Fitting an antibody to a patch of mixed charge

How do you bind a surface where acids and bases sit side by side? Our target, a helix-turn-helix DNA binding domain protein, places glutamates and an aspartate next to a cluster of arginines, so a charge that suits one residue may repel its neighbour. All the structures and binding changes here come from computation, and none has been observed experimentally.

Here is the target: MLCKLTTIKELDELPDGTTIEIEDRRGTRLYKEAGHWRSPTKTATQNMIAYVNVRRWGVTVIERGPSK

And here is the starting antibody Fv: VH: EVQLVESGGGLVQPGGSLRLSCAASGLTFRNFNMRWVRQAPGKGLEWVSLIRVSGNTFYADSVKGRFIISRHNSKNILYLQMNSLRAEDTAVYFCARGLGGTKNDVWGQGTAVTVSA VL: DIQLTQSPSFLSASVGDRVTITCRASQGISNDLAWYQQKPGRAPKLLIYAASNLQSGVPSRFSGSGSGTVFTLTISSLQPEDFATYYCQQHYTIPYTFGQGTKLEIK

In silico complex, binder last:
């Protein structure tokens, strides 16, 4: 059973290399790299997209990155 | 190599039921959103249904309430239960995988469903 | 629901021609548009994702552009194997609708 995250704190605690999916009707996937949420198809970081939507829609962790 | 193979198509009467299967191999199935897309004879592609990694399901209005998408992650199988079938459901049904909402990069070859009296 | 309208619906062209197919969305869809090629009796094949990204294994003569509401697929030099029907699909919101298709015939 996959956990649905609903808070910015939960996103910030995820390790680099983590992939999430936003549970809105768009279904955007983002990955965490060097402390930032990124899209493979956009150059700008997607932190605002992740933070606004985790609270509004929630996110699912698809694959958790390795711990350090 | 990633492969999707549909099965379960056939001839069925209006009002009948049919269950399609899509067997997946060569991938970490549980990490992918899965979709059904259909194509009526001589017509274009029509998105039918989606099941996400989260387990959330979505349907086109034309099939909502009649079709049920599901998945069995340990067996790498995607299903489409089709109930109360109508002539307009006649089509080739394709399964496809997607990475988030951005692309459908692997498709099966389709299974044909004919709904006729 | 977002309607995608392709133009033209039917196109006849010669080998070597530059071909452009347009997909228009009924509302803004950012870059959440993909292009597929389908030959008769075959499954669709992904060509372009996120409006302009070429899928691995697809010849470089295919390219995509656009954002918002107007998108194009271009074949820079048409080859005999490019005879097919082409579809756009949006992934901006459910339902993930397709365009009606463009059938490309080679003269």
């Amino acid at each position: 059973m996959l956990c649905k995250l609903t808070t910015i704190k939960e996103l910030d605690e995820l390790p680099d290399g983590t992939t999430i999916e936003i549970e809105d009707r768009r279904g955007t996937r983002l990955y965490k790299e060097a402390g930032h949420w990124r899209s493979p198809t956009k150059t700008a970081t997607q932190n605002m997209i992740a933070y606004v939507n985790v609270r509004r829609w929630g996110v699912t962790v698809i694959e958790r990155g390795p711990s350090k | 190599e990633v492969q999707l193979v549909e099965s379960g198509g056939g001839l069925v009467q209006p009002g009948g039921s049919l269950r399609l299967s899509c067997a997946a191999s060569g991938l970490t199935f549980r990490n992918f959103n899965m979709r059904w897309v259909r194509q009526a004879p001589g017509k274009g592609l029509e998105w039918v249904s989606l099941i996400r990694v989260s387990g959330n399901t979505f349907y086109a209005d034309s099939v909502k309430g009649r079709f049920i998408i599901s998945r069995h992650n340990s067996k790498n199988i995607l299903y489409l239960q089709m109930n109360s079938l109508r002539a307009e459901d006649t089509a080739v049904y394709f399964c496809a995988r997607g990475l988030g909402g951005t692309k459908n990069d692997v498709w099966g070859q389709g299974t044909a469903v004919t709904v006729s009296a | 629901d977002i309607q995608l309208t392709q133009s033209p619906s039917f196109l006849s062209a010669s080998v070597g021609d530059r071909v452009t197919i347009t997909c228009r969305a009924s509302q803004g869809i950012s870059n959440d548009l993909a292009w597929y090629q389908q030959k008769p009796g075959r499954a669709p094949k992904l060509l372009i994702y996120a409006a302009s990204n070429l899928q691995s294994g697809v010849p470089s003569r295919f390219s995509g552009s656009g954002s918002g509401t107007v998108f194009t697929l271009t074949i820079s030099s048409l080859q005999p194997e490019d005879f097919a029907t082409y579809y756009c699909q949006q992934h901006y919101t459910i339902p993930y609708t397709f365009g009606q298709g463009t059938k490309l015939e080679i003269k």

Numbering runs sequentially along each chain, without an antibody numbering scheme. Antibody residues carry VH or VL, and all others belong to the target.

At the outset, VH faces the strand residues Glu21, Arg29, Thr60 and Ile62, along with Glu23 and Asp24 in a loop. VL meets Arg25 and Arg26 in that loop and rests against Thr41. Each round is compared with the parent sequence, the best design up to that point.

1. We begin with VH p.Phe32Tyr and VH p.Arg52Glu. The phenylalanine grazes Arg29, while the arginine forms salt bridges with Glu21 and Glu23 and a hydrogen bond to the Asp24 backbone. The pair is predicted to impair binding severely, and no reliable pose emerges. An acid facing two acids is the likely problem, although neither change is tested alone.

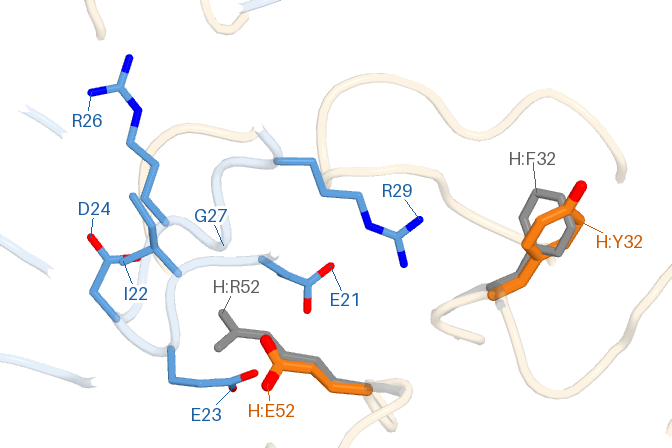
VH p.Arg52Glu and p.Phe32Tyr, laid onto the parent's pose near Glu21, Glu23, Asp24 and Arg29, with old side chains gray, new ones orange and target residues blue. Throughout, dashed lines are the polar contacts of just the one model drawn; the text goes by what most predictions agree on, which may be fewer bonds.

2. Next come VL p.Ser30Asp and VL p.Asn31Thr. The serine brushes Arg26 and Lys42, the asparagine Thr41 and Lys42. The modelled interaction gets stronger, and both changes enter the parent sequence. VL Asp30 now forms salt bridges with Arg26 and Lys42, whereas VL Thr31 only skims Lys42. One carboxylate serving two bases plausibly explains the gain.

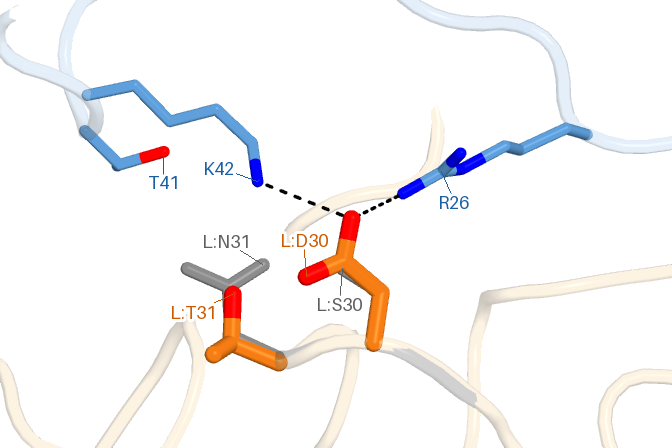
VL p.Ser30Asp and p.Asn31Thr beside Arg26, Thr41 and Lys42.

3. VH p.Asn33Tyr and VH p.Asn56Arg replace asparagines that hydrogen-bond to Glu21 and Glu23, respectively. The modelled interaction gets much weaker, and the antibody cannot be placed with confidence. Arginine near a glutamate sounds attractive, but both newcomers may be too large for these close polar contacts.

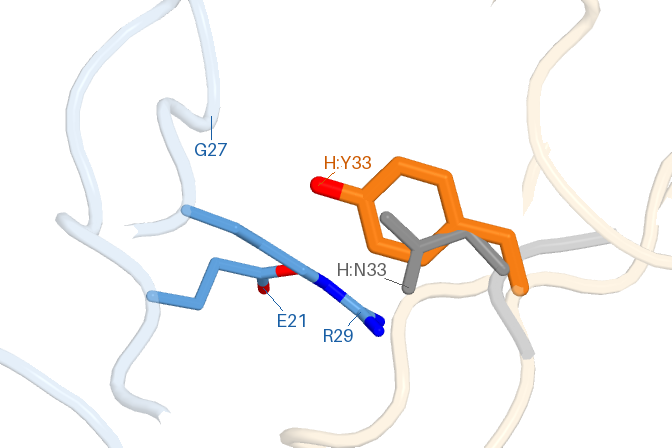
VH p.Asn33Tyr with Glu21, Gly27 and Arg29.

4. Now take VH p.Ser54Val with VH p.Leu99Phe. The serine hydrogen-bonds to Glu23 and lies against Thr60; the leucine just reaches Arg29. Together they are predicted to impair binding greatly. The valine touches both of the serine's partners but has no hydroxyl, VH Asn56 also loses its bond to Glu23, and the phenylalanine finds no lasting contact. Depriving a carboxylate of two donors is probably costly.

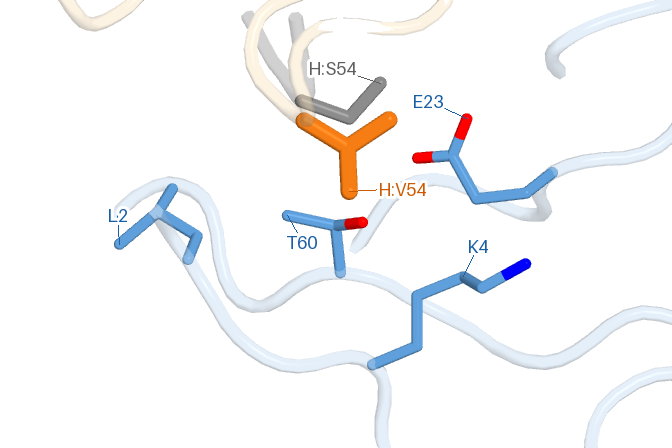
VH p.Ser54Val next to Glu23 and Thr60.

5. VL p.Asp30Trp and VL p.Thr31Trp put indoles in place of the bridge to Arg26 and Lys42 and a light touch on Lys42. The modelled interaction becomes far weaker. VL Trp31 lies against Lys42, but VL Trp30 hardly meets Arg26, and VL Ile94 loses its backbone-to-backbone bond with Arg25. Aromatic surface seems a poor substitute for charge pairing here.

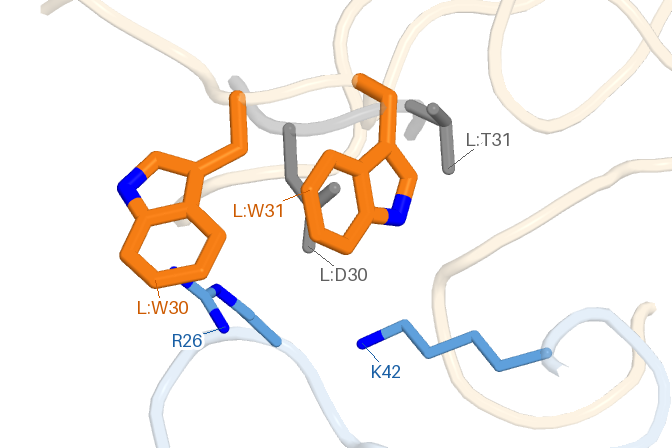
VL p.Asp30Trp and p.Thr31Trp facing Arg26 and Lys42.

6. With VL p.Asn53Ser and VL p.Thr93Trp, we alter marginal contacts with Thr41 and Arg25, respectively. This is predicted to impair binding sharply. The serine still grazes Thr41, and the tryptophan now leans on Arg25 and Arg26. Those contacts do not explain the loss.

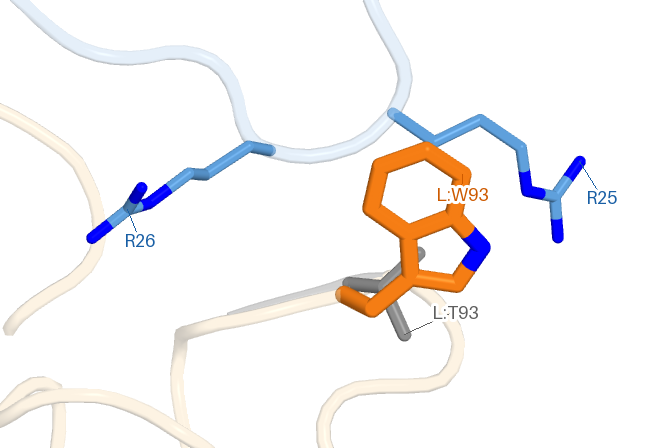
VL p.Thr93Trp alongside Arg25 and Arg26.

7. This round combines VH p.Ser54Tyr, at the contact with Glu23 and Thr60, and VL p.Asp30Asn, at the bridge to Arg26 and Lys42. The modelled interaction weakens drastically, leaving no trustworthy pose. Tyrosine keeps a hydroxyl but holds it much farther out, and asparagine keeps the shape without the charge. Either could be responsible.

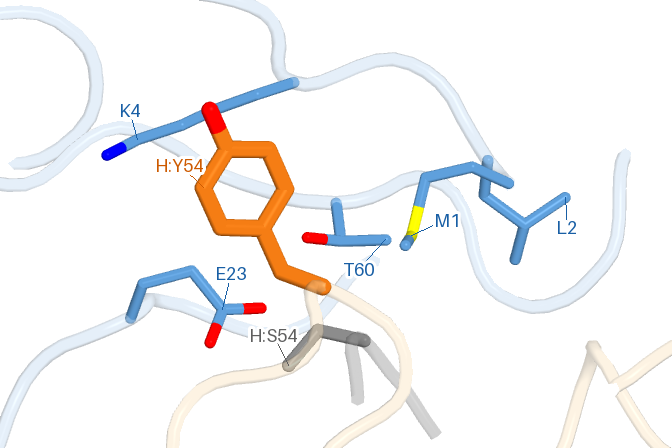
VH p.Ser54Tyr near Leu2, Lys4, Glu23 and Thr60.

8. Consider VH p.Asn33Asp and VH p.Gly101Ser. The asparagine hydrogen-bonds to Glu21, and the glycine lightly touches Arg26 and Gly27. The pair is predicted to improve binding and joins the parent sequence. VH Asp33 forms a salt bridge with Arg29, while VH Ser101 rests on Arg26 and bonds backbone to backbone with Gly27. These gains apparently outweigh having an acid near Glu21 and losing the bond from VL Tyr96 to the Arg25 backbone.

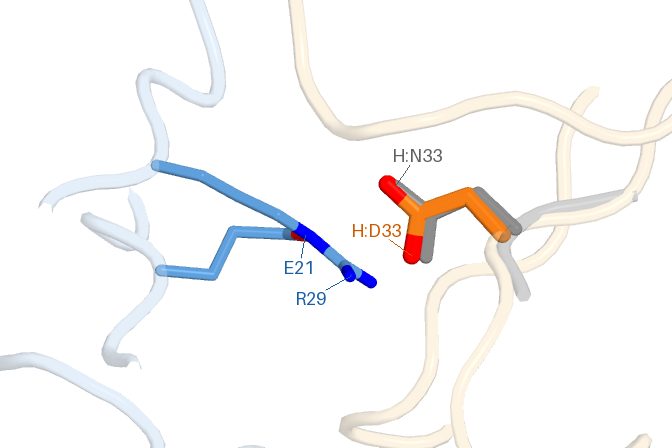
VH p.Asn33Asp with Glu21 and Arg29.

9. VL p.Thr31Asn restores the original residue at a faint Lys42 contact, and VL p.Asp32Ala removes a salt bridge with Arg26. The modelled interaction gets weaker. The asparagine hydrogen-bonds to Arg26, the alanine scarcely touches it, and VL Tyr96 regains its Arg25 bond. We cannot tell from this pair which change carries the cost.

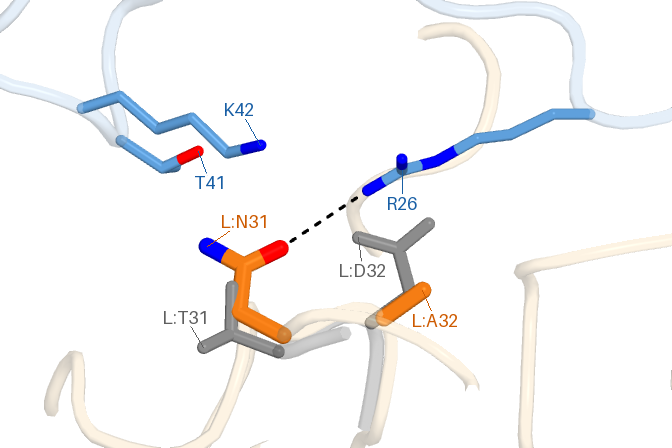
VL p.Thr31Asn and p.Asp32Ala near Arg26, Thr41 and Lys42.

10. VL p.Asp32Ala, again at the Arg26 bridge, now accompanies VL p.Ile94Ala. The isoleucine lies against Arg25 and holds it through backbone hydrogen bonds. The combination is predicted to impair binding heavily. VL Ala94 keeps a single backbone bond, and although other bonds to Arg25 appear, VH Arg52 releases Glu21 and VL Tyr96 releases Arg26. The isoleucine's bulk may help seat this loop.

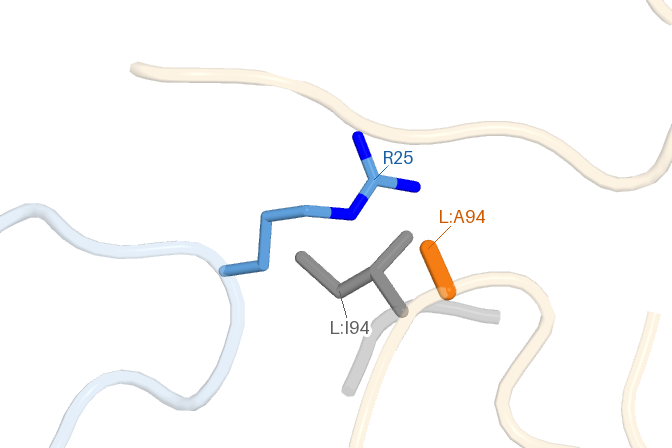
VL p.Ile94Ala beside Arg25.

11. We turn to VH p.Gly100Arg and VL p.Asp30Ser. The glycine skims Glu21, Gly27 and Arg29; the aspartate bridges Arg26 and Lys42. The modelled interaction is much weaker. The new arginine sits near Arg29, the serine has no stable partner, and the pose shifts, pulling VH Asn31 and VH Asp33 off Arg29. Repulsion and crowding probably compound the lost bridges.

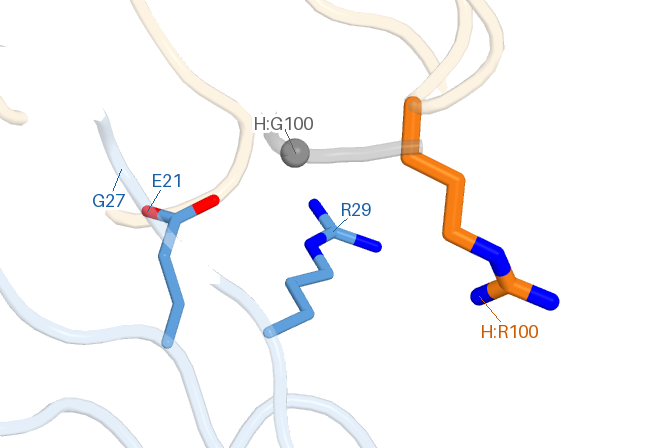
VH p.Gly100Arg among Glu21, Gly27 and Arg29.

12. VH p.Leu99Ile and VH p.Gly100Leu alter neighbours that both graze Arg29, the glycine also reaching Glu21 and Gly27. They are predicted to impair binding substantially. The isoleucine makes no persistent contact, the new leucine only brushes Arg29, and VH Ser101 and VH Arg52 lose contacts. Perhaps the loop needs glycine's small size or backbone freedom.

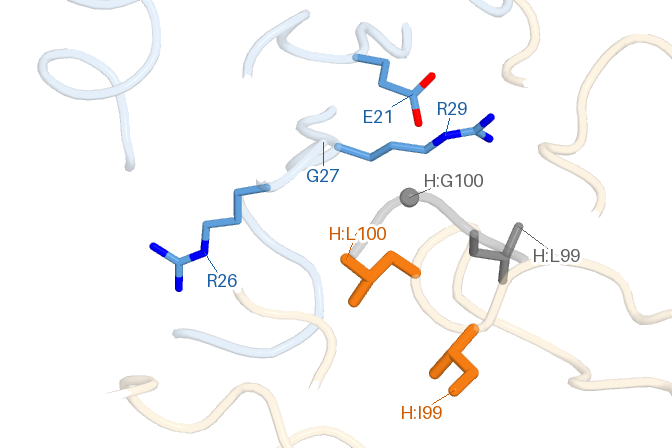
VH p.Gly100Leu and p.Leu99Ile near Glu21, Arg26, Gly27 and Arg29.

13. Next are VH p.Phe32Leu, at a slight Arg29 contact, and VL p.Tyr96His, at a hydrogen bond to the Arg26 backbone. Predicted binding is essentially unchanged, so the parent sequence stays. The leucine still grazes Arg29, but the histidine disengages, as does VH Ser101, and VH Arg52 trades its Glu21 bridge for a bond to the Arg25 backbone. Some contacts, it seems, can be spared.

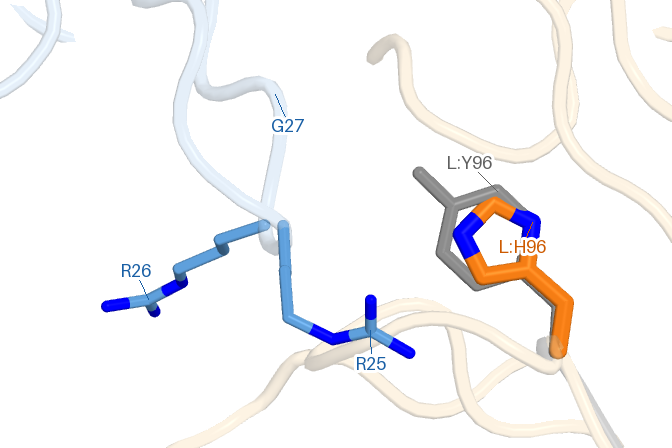
VL p.Tyr96His with Arg25, Arg26 and Gly27.

14. VL p.Asp30Asn and VL p.Asp32Gln turn both acids that pair with Arg26 into amides; the first also pairs with Lys42. The modelled interaction gets far weaker, with no dependable pose. Amides can hydrogen-bond, but this basic patch probably needs at least one negative charge.

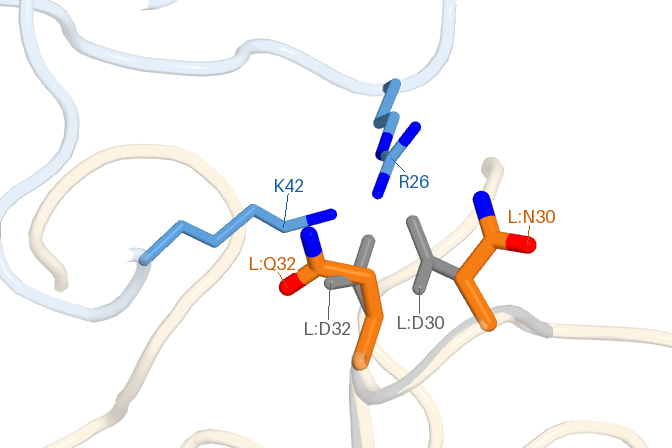
VL p.Asp30Asn and p.Asp32Gln, laid onto the parent's pose near Arg26 and Lys42.

15. VH p.Asn104Asp alters a residue with no regular target contact, and VL p.Asp32Ala once more removes a bridge to Arg26. This pairing is predicted to improve binding, and both changes pass into the parent sequence. VH Asp104 touches nothing consistently and the alanine hardly meets Arg26, so contacts do not explain the gain. The bridge appears dispensable here, which casts suspicion on the accompanying changes in rounds 9 and 10.

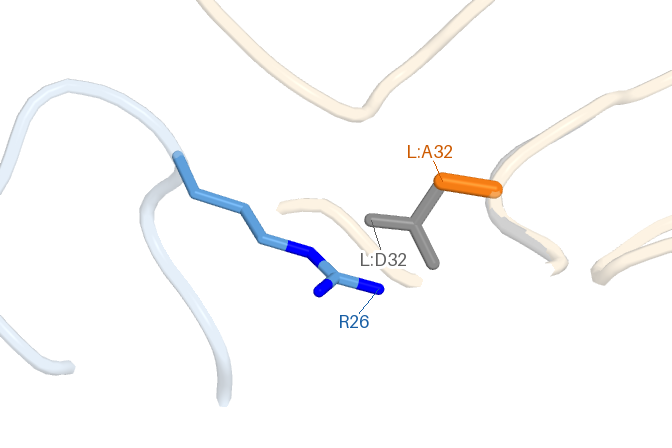
VL p.Asp32Ala next to Arg26.

16. VH p.Asp33Glu lengthens the acid that bridges Arg29 beside Glu21, while VL p.Tyr96Asn replaces the hydrogen-bond partner of the Arg26 backbone. The modelled interaction weakens greatly. The glutamate misses Arg29 yet stays near Glu21, the asparagine disengages, and the bonds of VH Arg52 to Glu21 and VH Ser101 to Gly27 disappear. Since round 13 tolerates similar peripheral losses, the acid's extra length is the likelier cause.

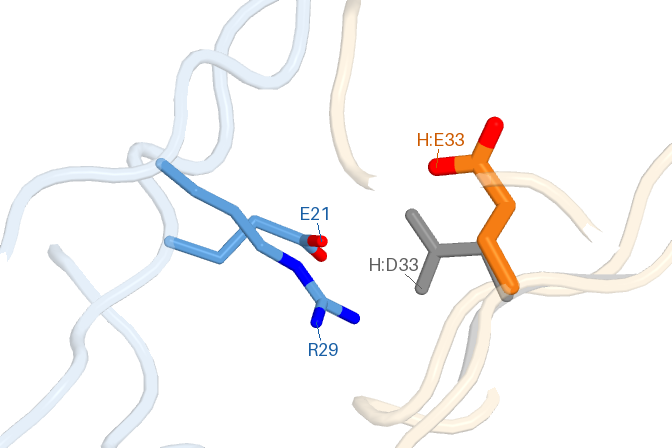
VH p.Asp33Glu with Glu21 and Arg29.

17. VH p.Asn56His comes with VH p.Leu99Glu. The asparagine hydrogen-bonds to Glu23, and the leucine brushes Arg29. The modelled interaction holds about level, and we keep the parent sequence. Histidine preserves the Glu23 bond, the glutamate merely grazes Arg29, and VH Thr102 settles against Pro40. One compact donor can apparently stand in for another.

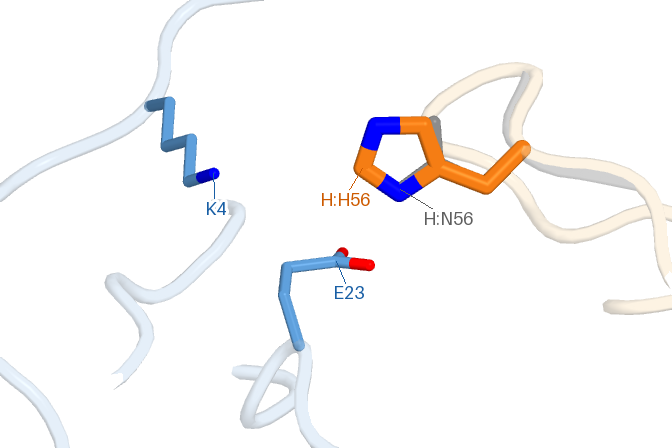
VH p.Asn56His near Lys4 and Glu23.

18. VH p.Gly100Ser and VL p.Thr93Glu replace light contacts, the first with Glu21, Gly27 and Arg29, the second with Arg25 and Arg26. The pair is predicted to impair binding strongly. The serine keeps the glycine's neighbours, and the glutamate lies against Arg25 without a salt bridge. VH Arg52 loses Glu21 and VH Ser101 loses Gly27. Even a small side chain at VH 100 may disturb the loop, though the glutamate could also contribute.

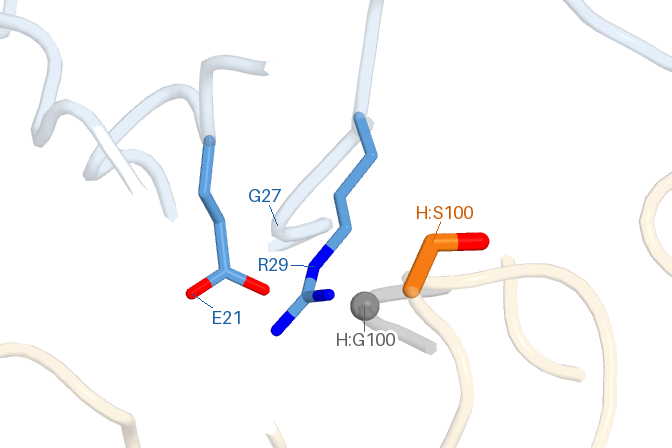
VH p.Gly100Ser among Glu21, Gly27 and Arg29.

The best design overall is the one from round 15, with a confidently modelled interface and predicted binding far stronger than at the start. It carries VH p.Asn33Asp, p.Gly101Ser and p.Asn104Asp, plus VL p.Ser30Asp, p.Asn31Thr and p.Asp32Ala.

Its sequence is: VH: EVQLVESGGGLVQPGGSLRLSCAASGLTFRNFDMRWVRQAPGKGLEWVSLIRVSGNTFYADSVKGRFIISRHNSKNILYLQMNSLRAEDTAVYFCARGLGSTKDDVWGQGTAVTVSA VL: DIQLTQSPSFLSASVGDRVTITCRASQGIDTALAWYQQKPGRAPKLLIYAASNLQSGVPSRFSGSGSGTVFTLTISSLQPEDFATYYCQQHYTIPYTFGQGTKLEIK

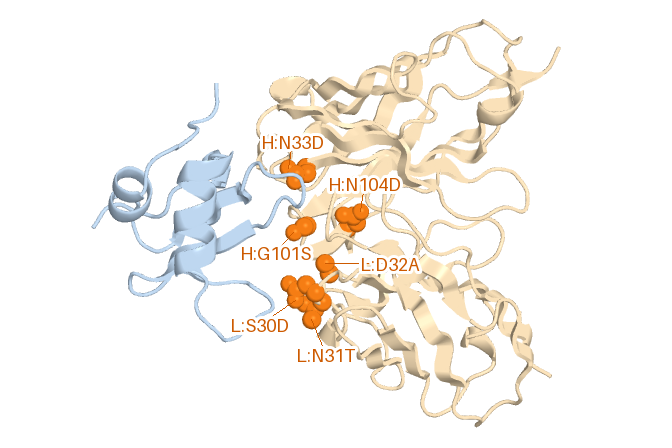
The whole final complex, with the target pale blue, the antibody pale orange and side chains that differ from the start as orange spheres.

So what does this target want? Remembering that every change comes in a pair, the predictions favor precisely placed charges: aspartate at VL 30 for Arg26 and Lys42, a short acid at VH 33 for Arg29, and arginine at VH 52 for Glu21 and Glu23. They favor compact donors around Glu23, namely serine at VH 54 and asparagine or histidine at VH 56. The arginine-rich loop suits isoleucine at VL 94 and serine at VH 101, with glycine kept at VH 100. Supporting contacts come from VH Asn31 and Val53 on Ile62, VL Tyr92 on Arg26, and VL Tyr49 and Ala50 on Thr41.

The predictions argue against neutralizing VL Asp30, reversing the charge at VH 52, lengthening VH Asp33, or putting large aromatics at the small polar positions. On this surface, where a charge sits seems to matter more than how many contacts a design collects.